The surface covered by the nanobody lay mostly near the N-terminus of its target, a zonular occludens toxin domain-containing protein from Escherichia coli. It took in an extended strand, the helix that follows it, and some neighboring side chains from later in the sequence. All the structures and outcomes here came from computation, and none was measured in an assay.

The target sequence: MAVYWVTGKMRNGKGLFCSMVAKQFYRRGHRIAANYPLDTEKMDPASSHPVTVLPSRPRPEDFRALGRGCDENEKERFGALFLDEVGTWLNGTSSGREYLEYYKWFVQSGKLGWDVYIQVQDESA

The starting nanobody: QVQLQESGGGLVQAGGSLRLSCAVSGITFSDYALYWYRQAPGKQRELVAIILRFDITAYADSAKGRFTISRDNTKNTVYLQMDNLKPEDTAVYYCNANRMFNNYWGQGTQVTVSS

Folding the sequences together gives this model.
Amino acid sequence: MAVYWVTGKMRNGKGLFCSMVAKQFYRRGHRIAANYPLDTEKMDPASSHPVTVLPSRPRPEDFRALGRGCDENEKERFGALFLDEVGTWLNGTSSGREYLEYYKWFVQSGKLGWDVYIQVQDESA
Amino acid sequence: QVQLQESGGGLVQAGGSLRLSCAVSGITFSDYALYWYRQAPGKQRELVAIILRFDITAYADSAKGRFTISRDNTKNTVYLQMDNLKPEDTAVYYCNANRMFNNYWGQGTQVTVSS
């Protein structure tokens, strides 16, 4: 469980690779969270498992409110968190203290049972 | 010292096949997300394929159905099987492994597809 970086995304911010990955984890019963809407009917029409949708520009307290991705003794059932537009809200913080709160959560996210997939755009169209 | 070394590139006719390999040393291979990227002259580097935990994979539309990413954790090697190659697949292909603040790239292997 760690933070992973996904670069070279499709234009229009669709996050094609992350959408394909999220679908596969969702079908396996993993907890799913994202800072953008997910269409659970498209991911698995036979399932009604809830997903957690964060604000598009999450604050540090939004990450802390997620809680654990999985139980400590069920690490194979990790949560999968998908983040887009990171450069717009992480770099736009009003203070160094807020940036440190983001950093602290990301460093500890694996201990909280999360795989974190961060989508990075190579260039804006 | 971390090393990613690609091999298996070369010149092939359209419709042909190639298998790329990336041998990885200096990291705990199974802990990393593994990627194939490519870059044609004058173009942006683009993501081609991903392999994650549980061998979960995803592909670019241009590669889907023709390319297959796989790995062998006993050999610390990630593969890209490329079938039905087209001239537009001509590029330098790079492997990438990343986790947390560690982001490692290979030197690349040239793939040239002639018509």

Residues are numbered sequentially along each chain, without an antibody numbering scheme. At the outset, the binder's CDR1 and CDR3 lay along the target strand around Tyr4 and Trp5, while CDR2 covered the helix from Phe17 to Arg28. Each variant was made from the working design, the best so far, and compared with it.

The first variant combined A58F in CDR2 with R99M in CDR3. Binder Ala58 had rested against target Phe17 and Met20, and Arg99 against target Ala2 and Tyr4. With these replacements, the complex was predicted to form far less readily. No reliable binding arrangement emerged. A phenyl ring may have been too bulky so close to the helix, though the loss of the arginine could equally have mattered.

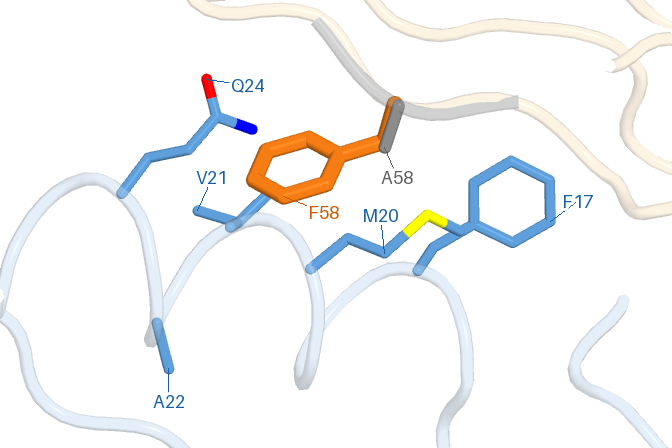
A58F laid onto the earlier design's pose near target Phe17, Met20 and Gln24, with the old side chain gray, the new one orange and the target's residues blue. Here and below, any dashes link polar atoms that lie close in one sampled model; the text counts only contacts that most of the models share.

D31G, Y35F and N98S all concerned the strand. The backbone of binder Asp31 had hydrogen-bonded to target Tyr4. Binder Tyr35 and Asn98 had both bonded to the backbone of target Trp5, while lying against Val6 and Trp5 respectively. The predicted effect was much weaker binding, and the nanobody could not be placed with confidence. Removing a hydroxyl and shortening an amide side chain may have left the strand's edge short of partners in this pose.

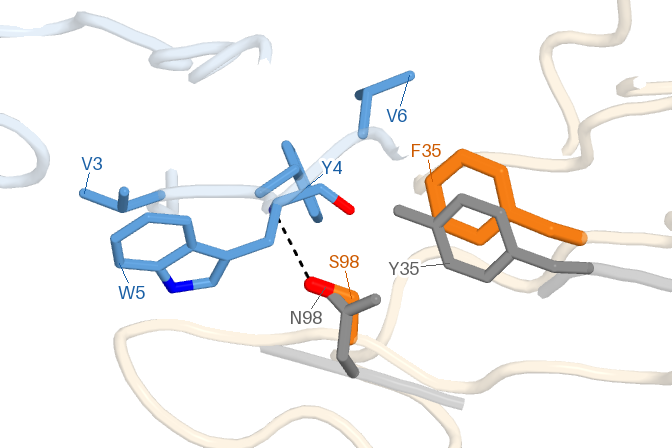
N98S and Y35F beside target Tyr4, Trp5 and Val6.

A33I, Y35Q and N98W replaced the same two partners of target Trp5, along with the binder alanine that sat against target Tyr4. Predicted affinity fell sharply, leaving no trustworthy model of the complex. Isoleucine and tryptophan both add considerable volume, so crowding against the strand was a plausible cause.

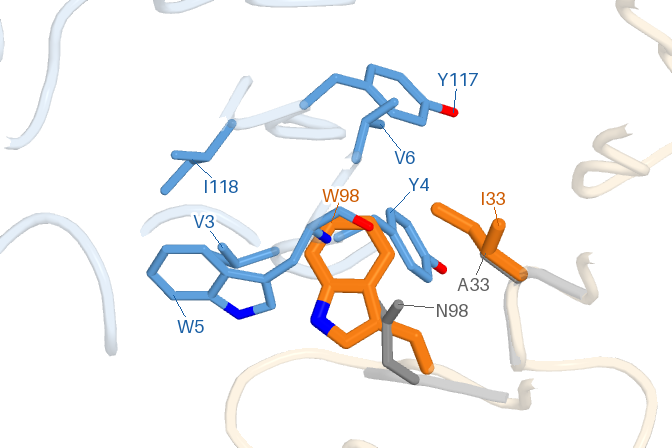
N98W and A33I laid onto the earlier design's pose, near target Tyr4, Trp5 and Tyr117.

Another variant carried Y35H, I50L and R99Y. Binder Tyr35 had engaged target Trp5 and Val6, Ile50 had leaned on target Phe17, and Arg99 on target Ala2 and Tyr4. This was a predicted regression from the working design. The new leucine and tyrosine kept their predecessors' contacts, but His35 only grazed the strand. Its shorter reach may have cost an interaction that nothing else made up for.

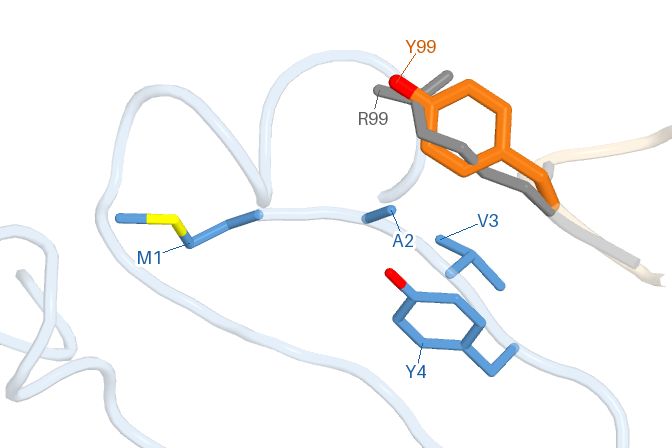
R99Y beside target Ala2 and Tyr4.

I50D and R53V altered CDR2, where Ile50 had touched target Phe17, and Arg53 had lain against target Met1 and Phe78 and formed a salt bridge with Asp115. The modelled complex formed much less readily and had no well-defined geometry. Either replacement could have been responsible, since one brought a carboxylate to a hydrophobic patch and the other removed the charge that paired with the target's aspartate.

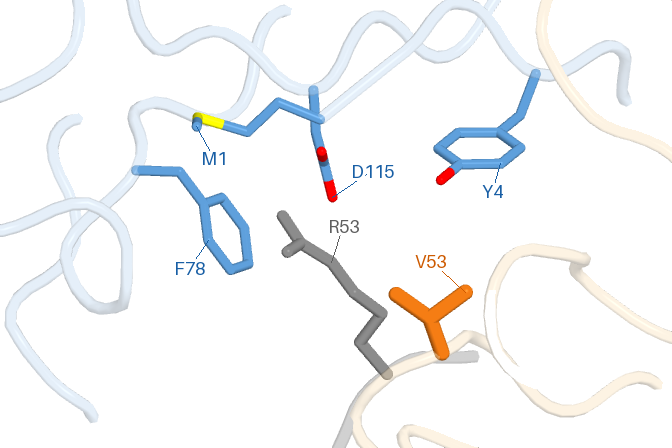
R53V laid onto the earlier design's pose, near target Met1, Phe78 and Asp115.

D31S, F54T and M100P touched every CDR. Binder Asp31 had bonded through its backbone to target Tyr4, and Phe54 had contacted target Arg28 and Phe78. Binder Met100 had lain against target Ala2 and Val3, its backbone bonding to Val3 and Trp5. Binding was predicted to become far weaker, with no dependable pose. Proline has no amide hydrogen and could have disrupted that backbone pairing, while threonine offers much less surface than phenylalanine.

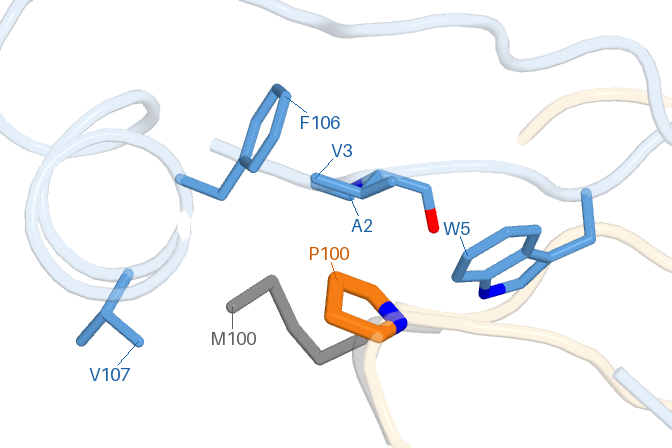
M100P beside target Ala2, Val3 and Trp5.

D31S appeared again with R99H, so both replaced residues were neighbors of target Tyr4, with Arg99 also touching target Ala2. Computed affinity fell. Both new residues kept the old contacts, although binder Phe54, some way off, lost touch with target Arg28. The local contacts did not explain the decline.

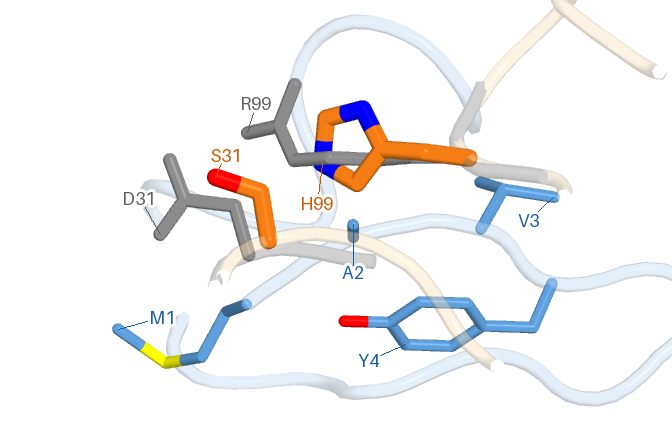
R99H and D31S near target Ala2 and Tyr4.

Y59D, N98R and R99T came together. Binder Tyr59 had only brushed target Phe17 and Met20, whereas Asn98 had bonded to target Trp5 and Arg99 had contacted target Ala2 and Tyr4. The prediction was a large step back from the working design, and the binder's position was left uncertain. A long, charged arginine may have fitted poorly against the strand, but its effect could not be separated from the others.

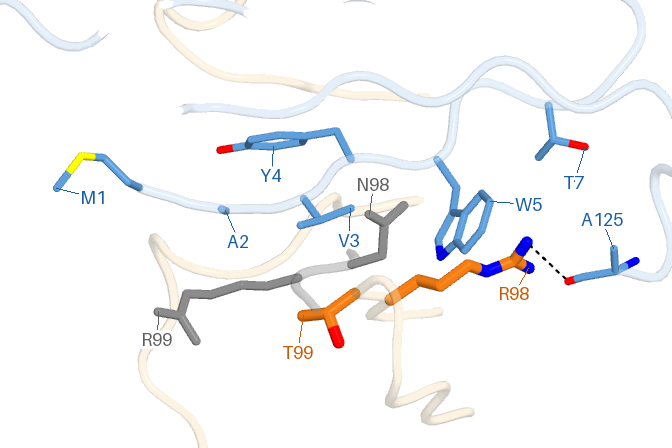
N98R and R99T near target Ala2, Tyr4 and Trp5.

A33G, N98P and R99E replaced three binder residues on the strand, Ala33 and Arg99 at target Tyr4 and Asn98 at target Trp5. The complex was expected to form far less readily. Pro98 still touched Trp5, and the backbone of Glu99 bonded to it, but Gly33 hardly reached Tyr4. Binder Tyr35 also lost its bond to Trp5, and Met100 its contact with target Ala2. The hold on the strand seemed to have loosened as a whole.

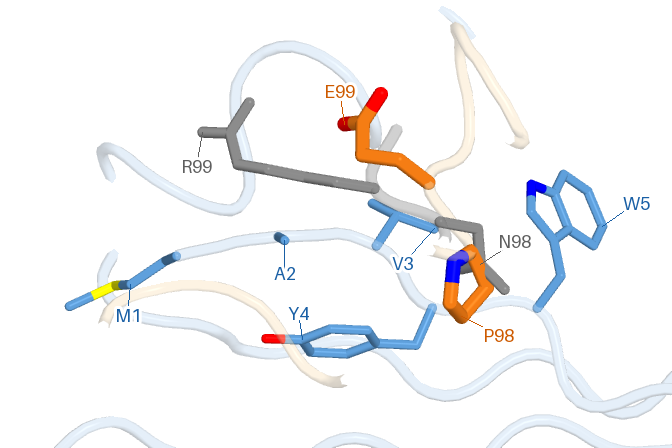
R99E and N98P beside target Ala2, Tyr4 and Trp5.

N98P was then combined with Y35A and F54Y. Binder Tyr35 and Asn98 had both bonded to the backbone of target Trp5, and Phe54 had lain against target Arg28 and Phe78. The predicted effect was stronger binding, and this variant became the working design.

The nanobody shifted on the target. Pro98 now sat against target Tyr4 and Phe17, Ala35 just brushed Phe17, and Tyr54 met target Glu76 and Phe78. The backbone bond to Tyr4 passed from binder Asp31 to Ala33, while binder Tyr32 reached target Ala2 and framework Glu46 reached target Asn12. Binder Tyr37 gave up its bond to the backbone of target Thr7, and Leu52 left target Tyr117. Removing the large ring at position 35 may have let the proline settle between the target's aromatic residues. That would fit proline's poorer showing alongside Tyr35, although no replacement was tested alone.

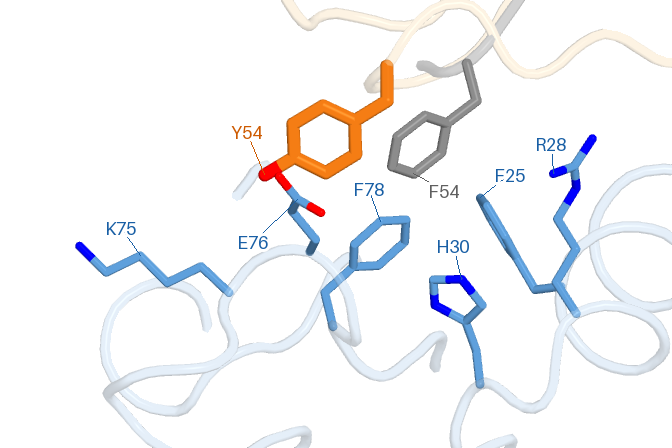
F54Y near target Arg28, Glu76 and Phe78.

On this new background, M100I and N103R altered CDR3. Binder Met100 had packed against target Val3 and paired with its backbone, and Asn103 had hydrogen-bonded to target Thr7 and the backbone of Trp5. Predicted affinity dropped steeply. Ile100 made only glancing contact with Trp5, and Arg103 found no lasting partner. CDR3 appeared to have lost much of its grip on the strand, which new contacts from binder Asp31 and Ala35 did not offset.

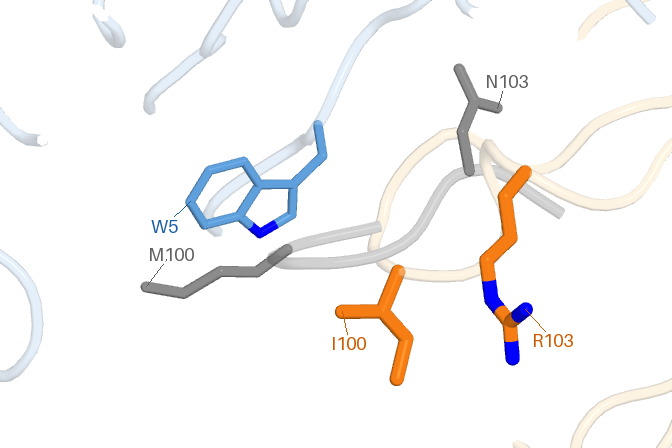
N103R and M100I near target Trp5, with the old binder laid onto the new pose.

Y32I and T57S replaced a CDR1 tyrosine that rested on target Ala2 and a CDR2 threonine that scarcely met target Gln24. The result was a computed regression. Ser57 stayed just as peripheral, and Ile32 left Ala2 and only skimmed target Tyr4. Although binder Pro98 gained a backbone bond to target Trp5, losing the ring's coverage of the N-terminus may have mattered more.

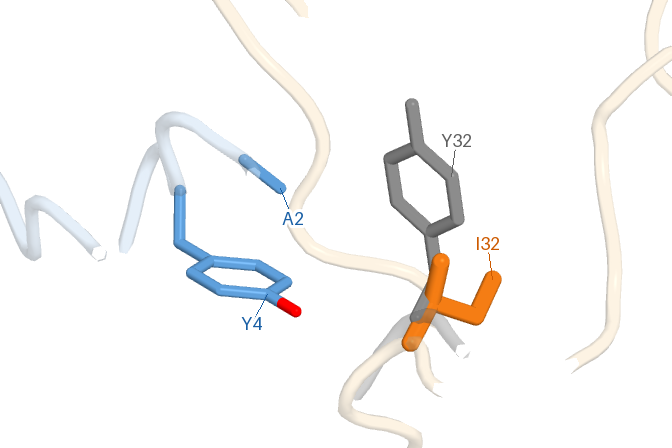
Y32I beside target Ala2 and Tyr4.

L52R and P98E changed binder Leu52, which lay on target Val21 and Phe25, and Pro98, which lay on target Tyr4 and Phe17. The complex was predicted to form much less readily, and no convincing arrangement was found. Both replacements put charges into largely nonpolar surroundings, where shedding water would probably be costly.

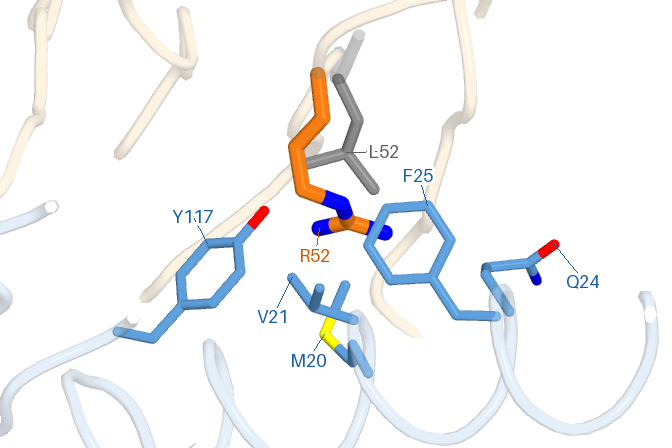
L52R laid onto the earlier design's pose, near target Val21 and Phe25.

Y32R, A33G and I50N affected both strand and helix. Binder Tyr32 had touched target Ala2, Ala33 had packed against and bonded to target Tyr4, and Ile50 had covered target Phe17 and Met20. Computed binding became much weaker, with the pose unresolved. Each replacement removed a ring or other nonpolar surface from a contact, and the losses may have added up.

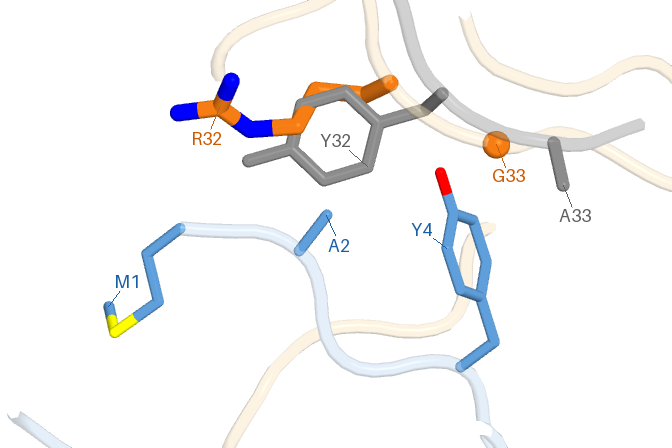
Y32R and A33G near target Met1, Ala2 and Tyr4.

I50L returned with N103T. Binder Ile50 had contacted target Phe17 and Met20, and Asn103 had bonded to target Trp5 and Thr7. Predicted affinity stayed about level, and the working design was retained. Leu50 covered the same residues, suggesting that either aliphatic shape could serve. Thr103 touched Thr7 without the asparagine's hydrogen bonds, a loss perhaps balanced by a new backbone bond between binder Arg99 and target Trp5.

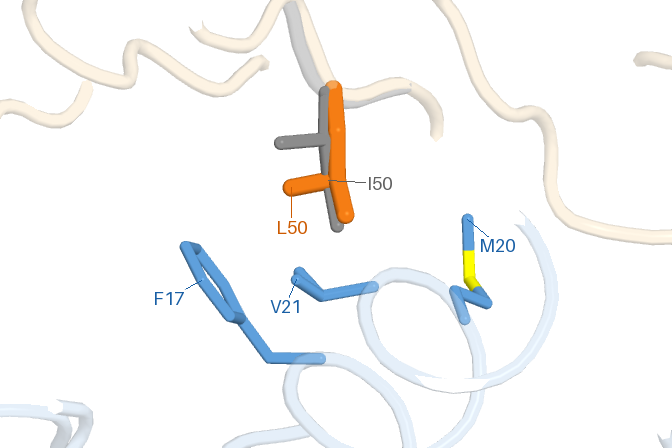
I50L beside target Phe17, Met20 and Val21.

D31Q, A33Y and P98S clustered around target Tyr4. Binder Asp31 had by now only brushed it, Ala33 had packed against and bonded to it, and Pro98 had touched both it and target Phe17. This was a large predicted regression, without a credible pose. Tyrosine may have overfilled the alanine's space, while serine gave up the proline's rigidity and nonpolar ring.

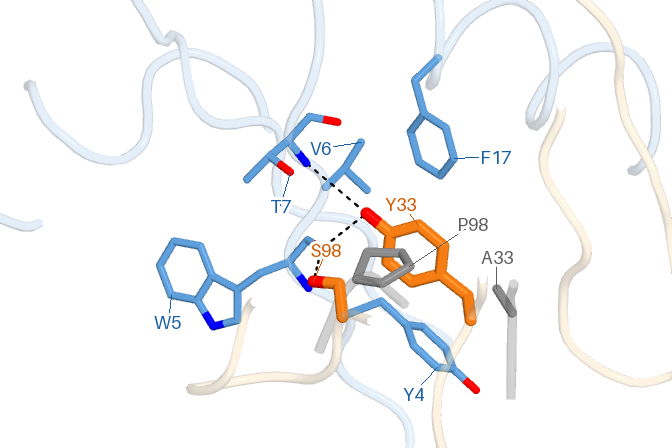
A33Y and P98S near target Tyr4, Trp5 and Phe17.

Y59G and R99T replaced binder residues at the margins, Tyr59 just reaching target Met20 and Arg99 lightly touching target Val3, Tyr4 and Trp5. The modelled complex formed far less readily. Both new residues remained marginal, and although binder Phe101 lost contact with Trp5, Ala35, Ile50 and Pro98 all gained contacts. These changes did not account for so large a drop. The old side chains may have helped to support the binder's own loops.

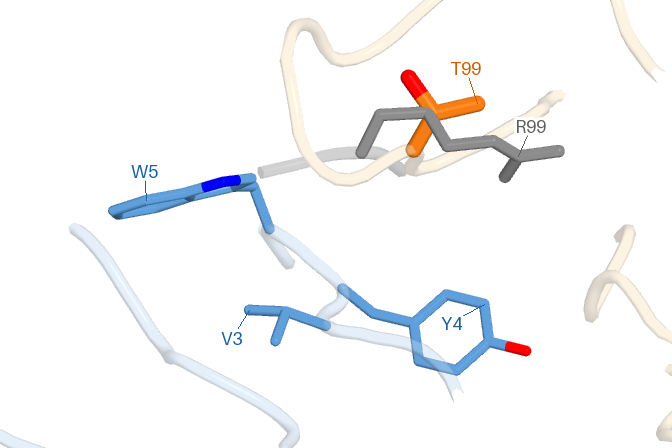
R99T beside target Val3, Tyr4 and Trp5.

Y54F, R99E and M100L involved binder Tyr54, which lay against target Glu76 and Phe78, the lightly engaged Arg99, and Met100, which paired with target Val3. The predicted effect was far weaker binding, and the complex could not be modelled reliably. The missing hydroxyl, the charge reversal and the branched side chain were all possible causes.

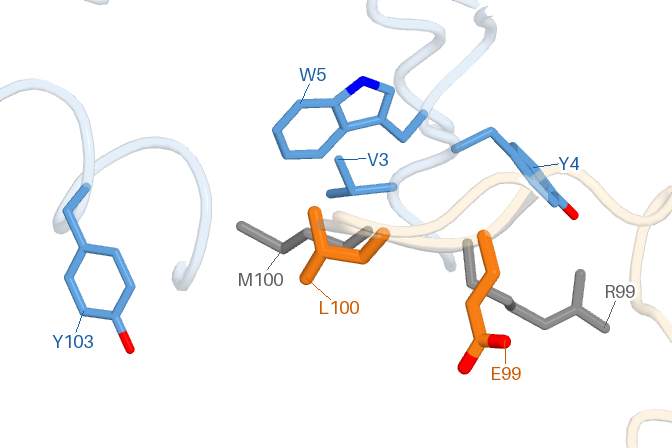
M100L and R99E near target Val3, Tyr4 and Trp5.

I56Y and A58N faced the target helix, where binder Ile56 had touched Gln24, Phe25 and Arg28, and binder Ala58 had touched Met20 and Gln24. Predicted affinity rose, and both replacements were carried forward. Tyr56 kept the old contacts and extended to target His30, with which it formed a hydrogen bond. Asn58 kept its neighbors too and bonded to the backbone of Met20.

Binder Ile50, Arg53 and Tyr54 gained packing against target Val21, Asp115 and His30 respectively. In exchange, Tyr54 stopped packing against target Phe78, and binder Asn103 loosened its hold on the strand. The gain probably came from adding hydrogen bonds while preserving the packing on the helix, though the two replacements' shares were unknown.

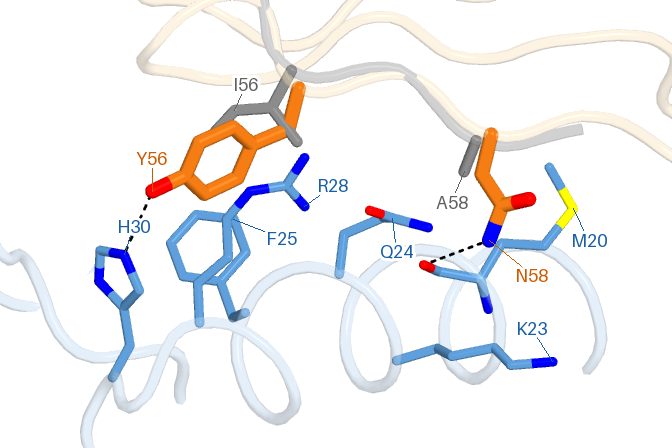
I56Y and A58N beside target Met20, Gln24, Phe25, Arg28 and His30.

That variant was the best overall. It carried Y35A, F54Y, I56Y, A58N and N98P, had a confidently modelled interface, and was predicted to bind far better than the starting nanobody.

The final sequence: QVQLQESGGGLVQAGGSLRLSCAVSGITFSDYALAWYRQAPGKQRELVAIILRYDYTNYADSAKGRFTISRDNTKNTVYLQMDNLKPEDTAVYYCNAPRMFNNYWGQGTQVTVSS

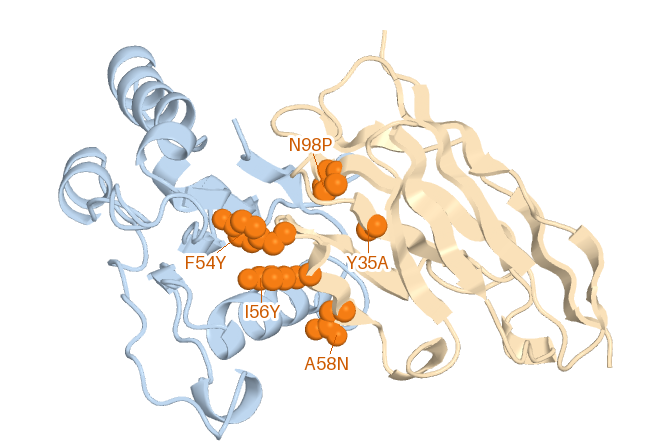
The whole final complex, with the target pale blue, the binder pale orange and the side chains that differ from the start as orange spheres.

Along the target strand, the predictions favored backbone hydrogen bonds from binder Ala33, Pro98 and Met100 to target Tyr4, Trp5 and Val3 respectively, with binder Tyr32 covering the N-terminus. Small Ala35 and rigid Pro98 did well as a pair in the presence of Tyr54. On the helix, they favored aliphatic side chains at binder positions 47, 50 and 52, over target Phe17, Met20, Val21 and Phe25. Around that patch they favored side chains that both pack and make polar bonds: binder Asn58 at target Met20, Tyr56 at His30, Tyr54 at the backbone of Glu76 to Phe78, and Arg53 at Asp115.

The predictions went against variants with polar or charged residues at binder positions 50 and 52, anything tried in place of Ala33 or Met100, or an exchange of Pro98 once it was established. Every variant that replaced Tyr59 or Arg99 also fared worse, however slight their contacts had become. Since replacements always came in groups, these are best read as combinations to avoid, with the cost of any single one still uncertain.